# Designing a nanobody against a bacterial nucleotidyltransferase domain-containing protein

Target sequence: MREIASQCATHLAQHYDVEAVYLFGSLAGGRPIHERSDIDLAIAGLPAKRYFSALKELWSFLPPDAELDLVPLEDARPPLREIILREGNLLYERQWLSPAQD

Starting nanobody, numbered sequentially like the target: QVQLVESGGGLVQAGGSLRLSCAASGFTSSNYHAWWYRQAPGKEREWVAAIIRSGSIIWYADSVKGRFTISRDNAKNTVYLQMNSLKPEDTAVYYCNVLAGRRDGNGGEYWGQGTQVTVSA

The two are predicted to dock like this:
Amino acid sequence: MREIASQCATHLAQHYDVEAVYLFGSLAGGRPIHERSDIDLAIAGLPAKRYFSALKELWSFLPPDAELDLVPLEDARPPLREIILREGNLLYERQWLSPAQD
Amino acid sequence: QVQLVESGGGLVQAGGSLRLSCAASGFTSSNYHAWWYRQAPGKEREWVAAIIRSGSIIWYADSVKGRFTISRDNAKNTVYLQMNSLKPEDTAVYYCNVLAGRRDGNGGEYWGQGTQVTVSA
């Protein structure tokens, strides 16, 4: 499952230009957002209108009976956001290039 | 078999309210994410609102924020869209869409047939 979670983060980074992806829930030693969730990902920088397509594409990476939840950090209530940022495993973070760097 | 049936559409004057329902018939659990989309004549289908399967995250398109409320009643396997302060620009066919978890054998993407909402000036 952790390898699949990393594959999902790579897909999001390559196709959705997101800012960050975190792994949380049972795979990160915490509580999942839903009882049926095997992989819990939090994401920063995903536009709301693209959420459905992103989620559907991520589910295509899963084994037949596995399920994934994707939580936009911008819309998570502060207690959940705090738990994800404190306890979650960072899988991807966009690197910003300074204009002074060549 | 599993299907989505929208209801609650109709003709209403500007400033009025409607409540759309999406009955998720044949599902054995509430293990699905739900969306409302709409499509006006000659326009592309646009996203309106979403609620994730845990119910903890809810999203709205900017054009409907503050006026529309998505909710779900898991005991009835029904998703709602409460539409207040309706405008003529809200006139469209409204579609319910779900992505159901695969563990119960009825997983995948489902769409309703749509319900017409017409808002007169």
């Amino acid at each position: 499952m952790r390898e699949i979670a990393s594959q999902c983060a790579t897909h999001l980074a390559q196709h959705y230009d997101v800012e960050a992806v975190y792994l949380f829930g049972s795979l990160a030693g915490g509580r999942p957002i839903h009882e049926r969730s095997d992989i819990d990902l939090a994401i920063a920088g995903l536009p709301a209108k693209r959420y459905f397509s992103a989620l559907k594409e991520l589910w295509s990476f899963l084994p037949p009976d596995a399920e994934l939840d994707l939580v936009p950090l911008e819309d998570a209530r502060p207690p959940l956001r705090e738990i994800i940022l404190r306890e979650g495993n960072l899988l991807y973070e966009r690197q910003w290039l300074s204009p002074a760097q060549d | 078999q599993v299907q989505l049936v929208e209801s609650g559409g109709g003709l209403v004057q500007a400033g009025g309210s409607l409540r759309l329902s999406c009955a998720a018939s044949g599902f054995t659990s509430s293990n699905y994410h739900a969306w409302w989309y709409r499509q006006a004549p000659g326009k592309e289908r646009e996203w309106v609102a979403a609620i994730i399967r845990s119910g903890s995250i809810i999203w709205y398109a900017d054009s409907v924020k503050g006026r529309f409320t998505i909710s779900r009643d898991n005991a009835k396997n029904t998703v709602y869209l409460q539409m207040n302060s309706l405008k003529p620009e809200d006139t469209a066919v409204y579609y319910c869409n779900v992505l159901a978890g695969r563990r119960d054998g009825n997983g995948g993407e489902y769409w309703g047939q749509g319900t017409q909402v017409t808002v007169s000036a």

All structures here are computed, so every effect on binding is a prediction rather than a measurement.

## N31→H + R53→F

The nanobody's N31, in CDR1, touches target R36 and hydrogen-bonds to target E67. Its R53, in CDR2, lies against target H34 and R36 and forms salt bridges with target E67 and D69. What happens with histidine and phenylalanine in their places?

Predicted binding is reduced, and the mutant cannot be placed reliably on the target. Phenylalanine offers the two carboxylates no countercharge, a plausible cause, though histidine may contribute.

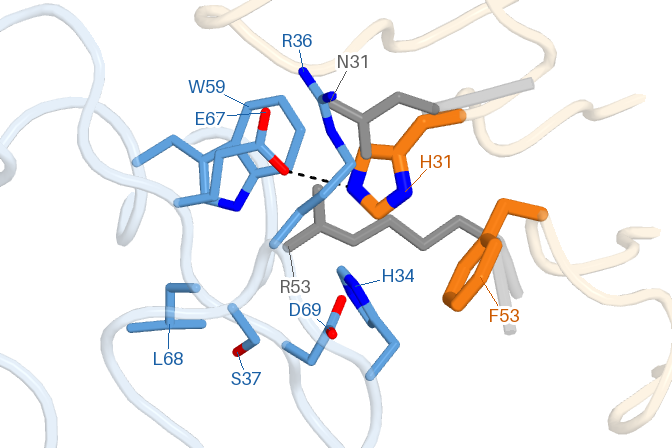
R53→F and N31→H near target H34, R36, E67 and D69, with old side chains gray, new ones orange and target residues blue. Only one of the repeated predictions is pictured each time, with dashes for its possible hydrogen bonds; the discussion ignores those that don't recur across predictions.

## S56→D + I58→V

Back on the starting nanobody, CDR2's S56 grazes target I33, and I58 has no lasting contact. Can mutations this peripheral matter?

The mutant outperforms the start in silico and becomes the best design so far. Neither new residue engages the target steadily. The nanobody's R103 gains a hydrogen bond to the backbone of target R36, but the contacts do not reveal why.

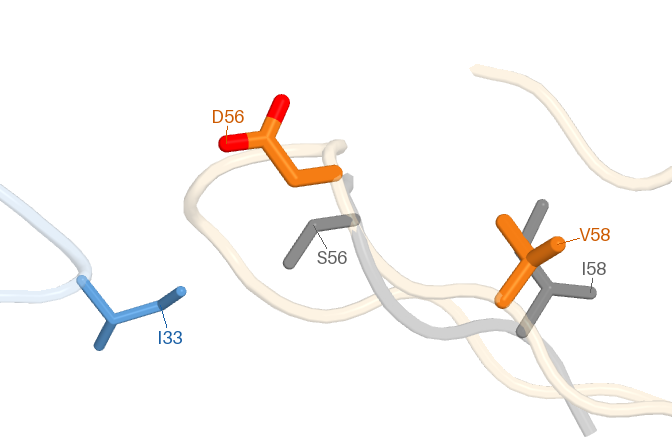
S56→D and I58→V, with target I33.

## D56→S + G105→D

Neither the nanobody's D56 nor its CDR3 residue G105 holds on to the target. What if the aspartate moves from one position to the other?

Predicted affinity falls sharply, with no dependable pose, so both mutations are dropped. Serine was workable in the starting design, which casts some suspicion on D105, but the contacts offer no explanation.

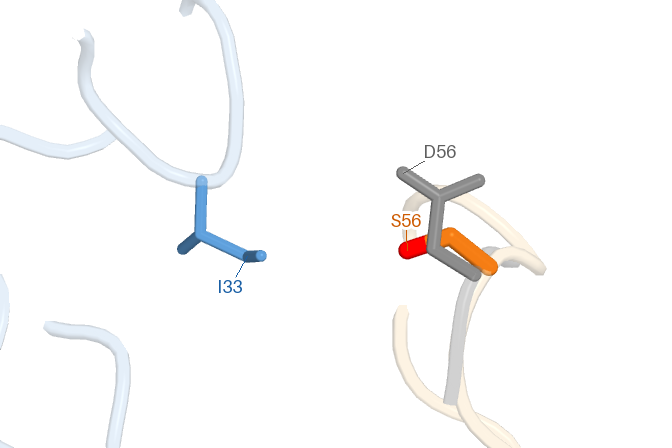
D56→S overlaid on the earlier design's pose, beside target I33.

## W35→V + I52→L + G107→P

In the best design so far, CDR1's W35 rests on target Y51 and F52, I52 brushes target I33 and Y51, and CDR3's G107 makes no steady contact. How does a smaller residue at 35 fare alongside leucine and proline?

This mutant is predicted to bind better, and all three mutations are kept. V35 still touches target F52, while L52 reaches target Y51, F52 and P72; P107 stays uninvolved. The nanobody's H33 and A50 also meet target F52, and D56 forms a salt bridge with target R77, although some contacts disappear, including N31's hydrogen bond. Removing bulk may let the target's aromatic helix face settle closer, but no single mutation can take the credit.

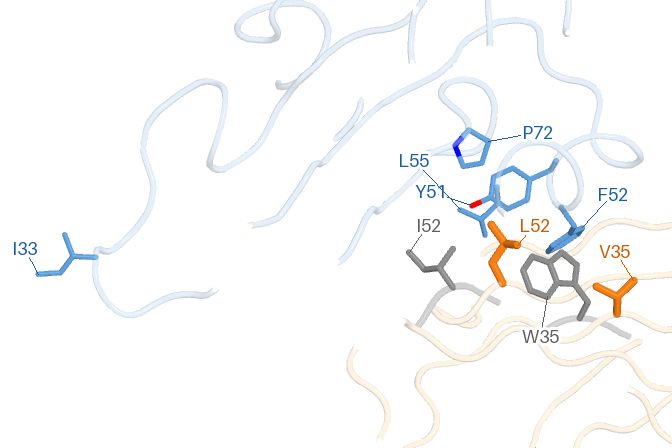
I52→L and W35→V beside target Y51, F52, L55 and P72.

## V35→W + D56→S

Now the nanobody's V35 touches target F52, and its D56 pairs with target R77. Are the original residues interchangeable with these?

The mutant underperforms badly in silico, yields no trustworthy complex and is discarded. Tryptophan may no longer fit alongside L52, and serine cannot form the salt bridge. Residues that suit one setting need not suit the next.

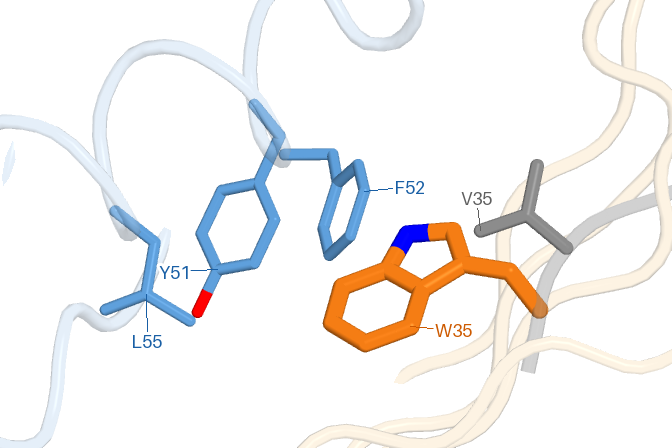
V35→W near target Y51, F52 and L55.

## L52→P + I57→Y

Within CDR2, L52 contacts target Y51, F52 and P72, and I57 contacts target P72 and D75. What do proline and tyrosine do here?

Predicted binding is greatly reduced, so neither stays. Y57 hydrogen-bonds to target Y51 and the backbone of L70, and lies against V71 and P72. However, P52 loses leucine's contacts, and the D56 salt bridge goes too. The new hydrogen bonds apparently cannot make up for these losses.

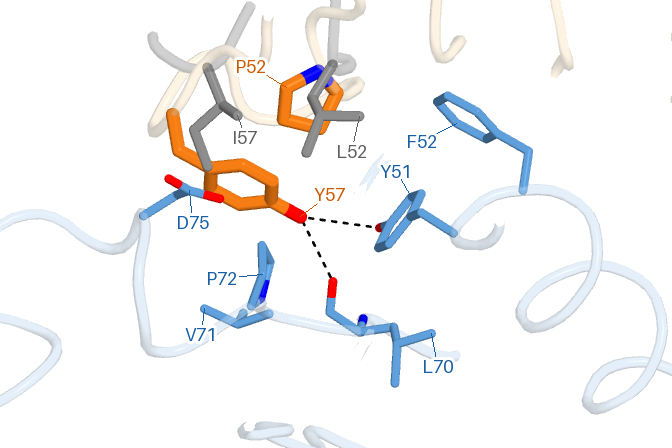
I57→Y and L52→P among target Y51, F52, L70, V71, P72 and D75.

## V58→T + A100→S + G105→E

The nanobody's V58 and G105 lack stable contacts, and A100 only skims target W59. Does making all three more polar change anything?

Predicted binding is essentially unchanged, and the best design so far stands. The new residues are as detached as the old, probably leaving their polar groups in water. Small gains elsewhere, such as L99 touching target L55, bring no clear benefit.

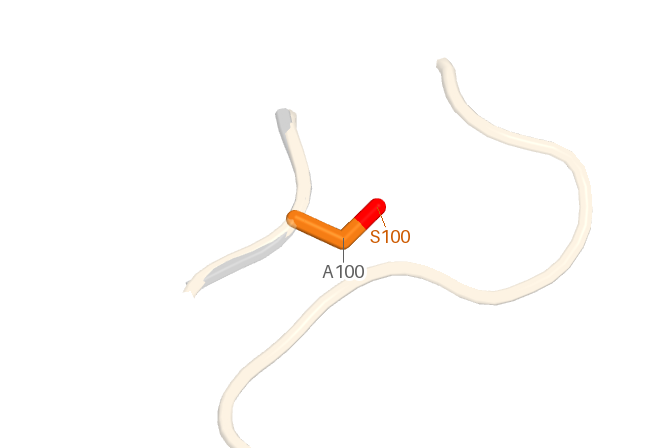
A100→S, with no target residue near enough to show.

## L52→V + E109→D

The nanobody's L52 lies against target Y51, F52 and P72, while CDR3's E109 touches target K56 and forms a salt bridge with it. Can each spare a carbon?

The mutant is predicted to bind more weakly and is set aside. D109 keeps the salt bridge but loses the packing, and V52 has no steady contact. Reach seems to matter even when the chemistry is conserved.

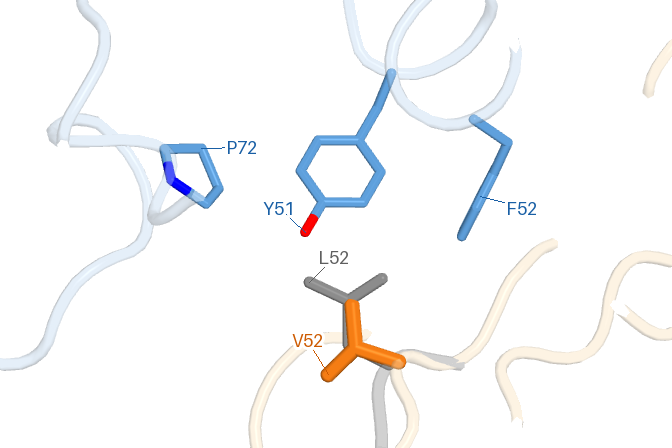
L52→V near target Y51, F52 and P72.

## W59→H + G105→P

The nanobody's own W59, in CDR2, spreads across target A48, Y51, F52 and P72 and both touches and hydrogen-bonds to target D75. G105 remains free of steady contacts. What follows from a smaller ring and a stiffer CDR3?

Predicted affinity rises, making this the best design so far. H59 retains target A48 and D75, hydrogen bond included. The nanobody's H33, I57 and N97 pick up target Y51, V71 and F52 respectively, while A50 and L52 give up some packing. Histidine may supply the useful polar contact with less crowding, or P105, which has no steady contact, may stabilize the loop.

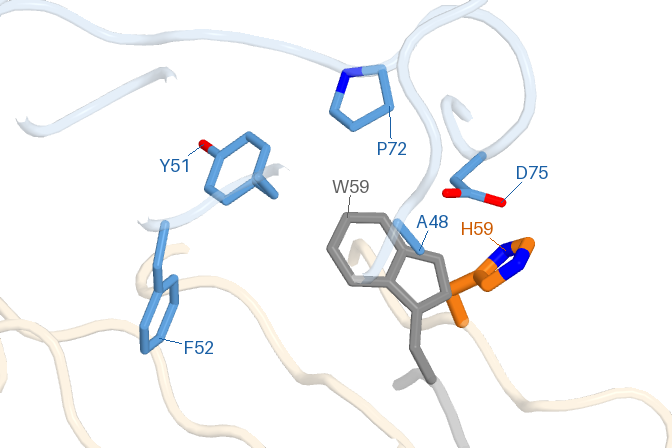
W59→H beside target A48, Y51, F52, P72 and D75.

## L52→P + V58→T

The nanobody's L52 now rests on target Y51 alone, and V58 scarcely reaches target D75. Is there room for proline and threonine in this setting?

The mutant is predicted to bind much worse and is not kept. P52 only grazes target Y51, and H33 loses that ring, while T58 behaves like valine. Since threonine appeared earlier in a neutral mutant, proline is the likelier cause, perhaps through short reach or backbone strain.

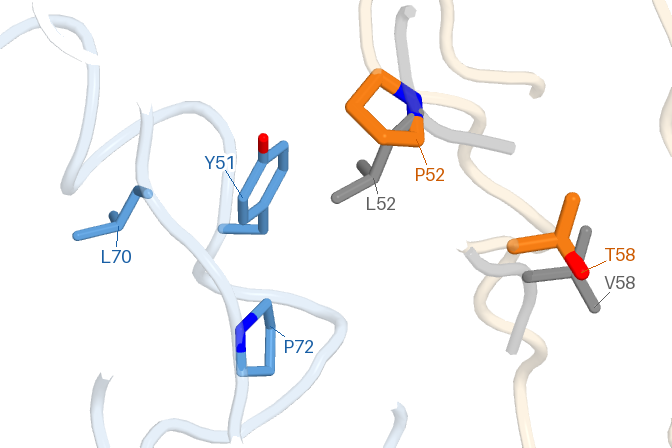
L52→P and V58→T with target Y51, L70 and P72.

## V58→K + E109→R

The nanobody's V58 sits at the fringe near target D75. Its E109 touches target F52 and pairs with target K56. How does the interface respond to two positive charges?

Predicted affinity drops steeply, no convincing pose emerges, and both mutations are rejected. Arginine would turn attraction to target K56 into repulsion, although K58 could share responsibility.

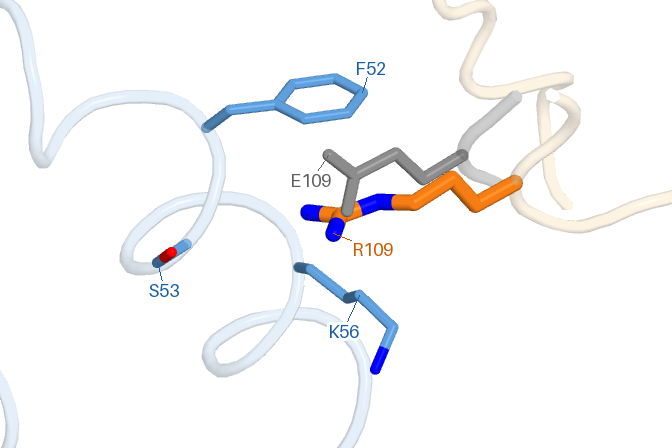
E109→R near target F52, S53 and K56.

## N97→L + A100→P

In CDR3, N97 leans on target F52, and A100 just brushes target W59. Would less polar residues suit these aromatic neighbors?

This mutant underperforms by a wide margin in silico and is abandoned. L97 loses target F52, P100 remains marginal, and the nanobody's H33, L99 and E109 each shed a contact with the target helix. Either mutation may reshape CDR3; added hydrophobicity is of little use unless it reaches the target.

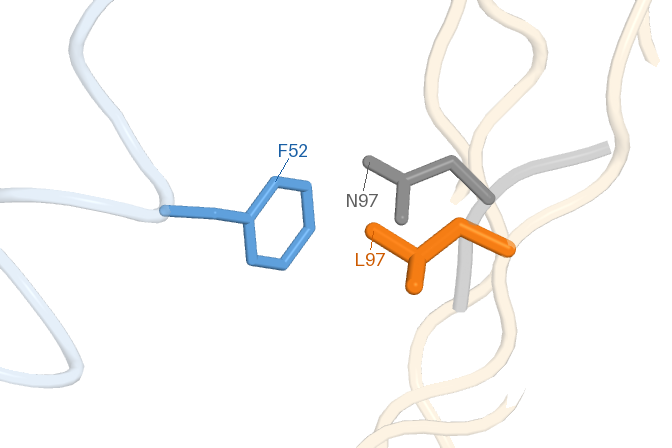
N97→L beside target F52.

## L99→V + G101→L

CDR3's L99 nestles among target F52, L55, K56 and W59, while G101 lightly touches target W59 and E67. What if the leucine shifts two places along, leaving valine behind?

Predicted binding is far weaker, with no reliable placement, so the originals remain. Valine is probably too short to span that patch, and leucine may crowd the space where glycine fits.

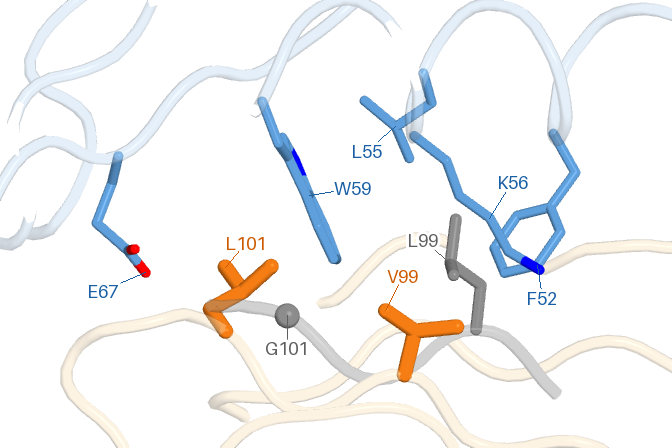
L99→V and G101→L among target F52, L55, K56, W59 and E67.

## R53→K + D104→S

The nanobody's R53 lies against target E67 and forms salt bridges with E67 and D69. Its D104 no longer has a steady partner. How do lysine and serine compare?

The mutant is predicted to bind more tightly and is carried forward. K53 preserves both salt bridges, S104 stays clear of the target, and L52 regains target P72. Together with the phenylalanine mutant, this suggests that position 53 needs positive charge more than arginine itself. The gain could come from either mutation.

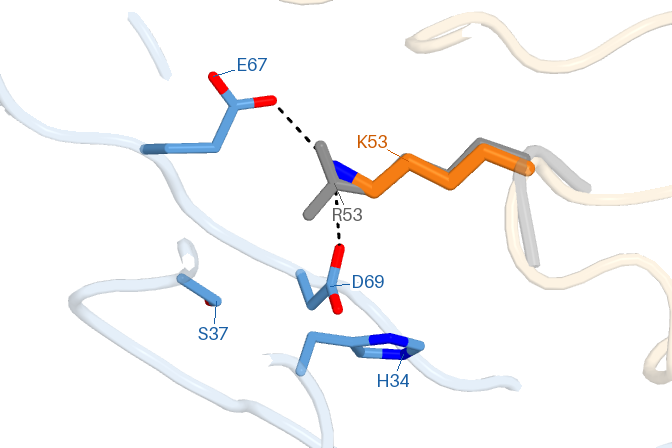
R53→K near target H34, S37, E67 and D69.

## H33→V + L99→G + R102→L

The nanobody's H33 contacts target Y51 and F52, and L99 covers target F52, L55, K56 and W59. R102 lies along target W59 and L62, hydrogen-bonding to the backbone of P63 and A66. Can simpler side chains serve?

Predicted binding is severely reduced, the pose becomes uncertain, and none is kept. Glycine empties the hydrophobic patch, leucine cannot donate arginine's hydrogen bonds, and valine lacks histidine's ring. Any of these might be decisive.

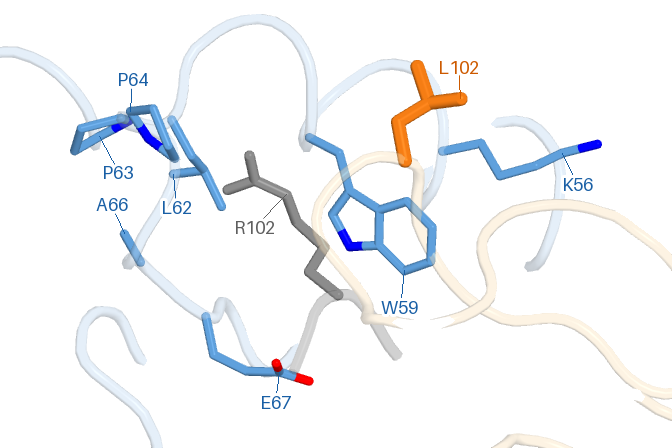
R102→L overlaid on the earlier design's pose, near target W59, L62, P63 and A66.

## H33→Y + I57→M + R103→Y

Here the nanobody's H33 touches target Y51 and F52, and I57 touches target V71 and D75. R103 forms a salt bridge with target D38 and hydrogen bonds involving the backbone at target R36, D65 and E67. What do two tyrosines and a methionine bring?

The mutant is predicted to bind far more weakly and is passed over. Contacts are plentiful: Y33 meets target F52, L55, W59 and D69, and M57 extends to target A76 and L80. But Y103 swaps the salt bridge for a hydrogen bond and loses the bonds to target R36 and E67, while L99 leaves target L55. Extra surface may not replace a well-matched charge.

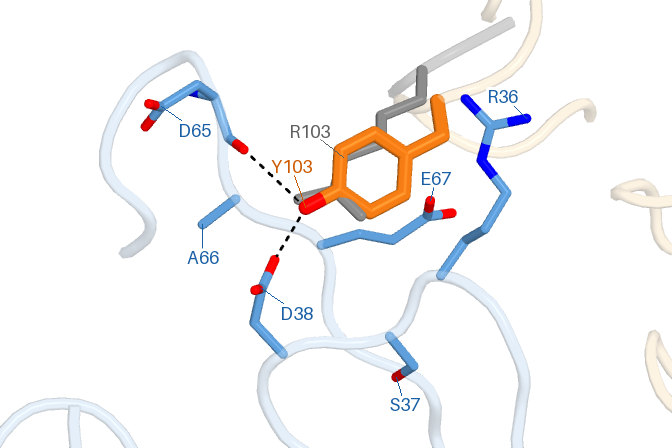
R103→Y among target R36, D38, D65 and E67.

## A50→I

The nanobody's A50, in CDR2, currently has no steady target contact. What does a larger, branched side chain do?

Predicted binding is improved, and the mutation is kept. I50 rests against target Y51 and F52, and I57 gains target A76. This time the effect belongs to one mutation, which probably fills space beside the two aromatic rings.

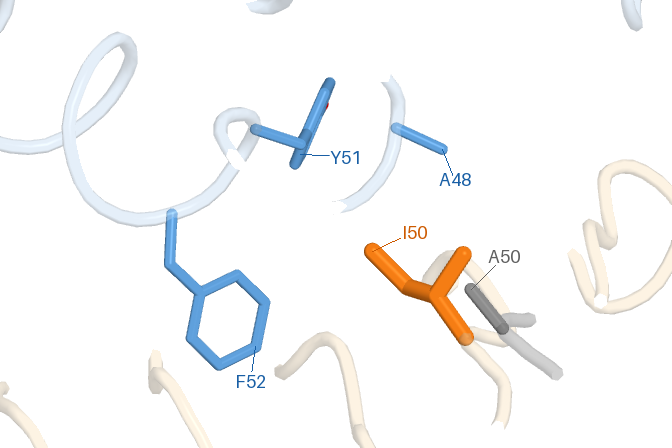
A50→I beside target A48, Y51 and F52.

## What this target wants from a binder

That last mutant is the best overall, with a confidently modeled interface and predicted binding far better than the start. It carries W35→V, A50→I, I52→L, R53→K, S56→D, I58→V, W59→H, D104→S, G105→P and G107→P.

Final sequence: QVQLVESGGGLVQAGGSLRLSCAASGFTSSNYHAVWYRQAPGKEREWVAIILKSGDIVHYADSVKGRFTISRDNAKNTVYLQMNSLKPEDTAVYYCNVLAGRRSPNPGEYWGQGTQVTVSA

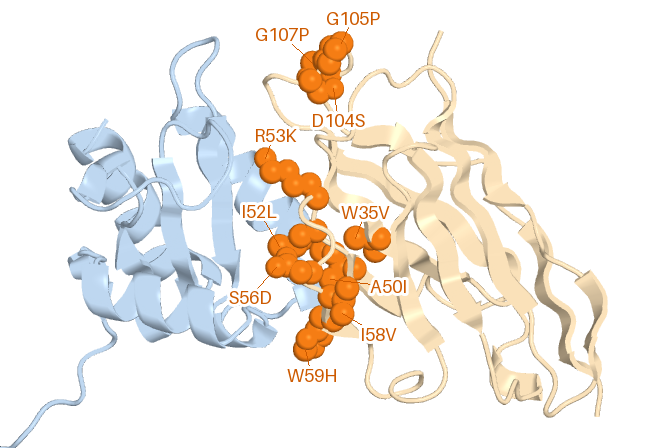
The final complex, with the target pale blue, the nanobody pale orange and side chains differing from the start as orange spheres.

The predictions favor snug packing around target Y51 and F52, supplied by the nanobody's H33, V35, I50, L52 and N97. Its L99 continues along that helix to target L55 and W59, while framework W47 covers target A48 and K49. The best-supported addition is a medium hydrophobic side chain at 50.

Around this core, the models favor complementary polar partners: nanobody K53 and N31 for target E67, R103 for target D38, E109 for target K56, H59 for target D75, and D56 near target R77. The arginines at 102 and 103 also hydrogen-bond to the target's loop backbone.

The predictions argue against shortening the leucines at 52 and 99, placing proline at 52, removing positive charge at 53, 102 or 103, and reversing the charge at 109. These cautions come from combined mutations, so each remains an inference. Throughout, fit and charge pairing appear to matter more than sheer size.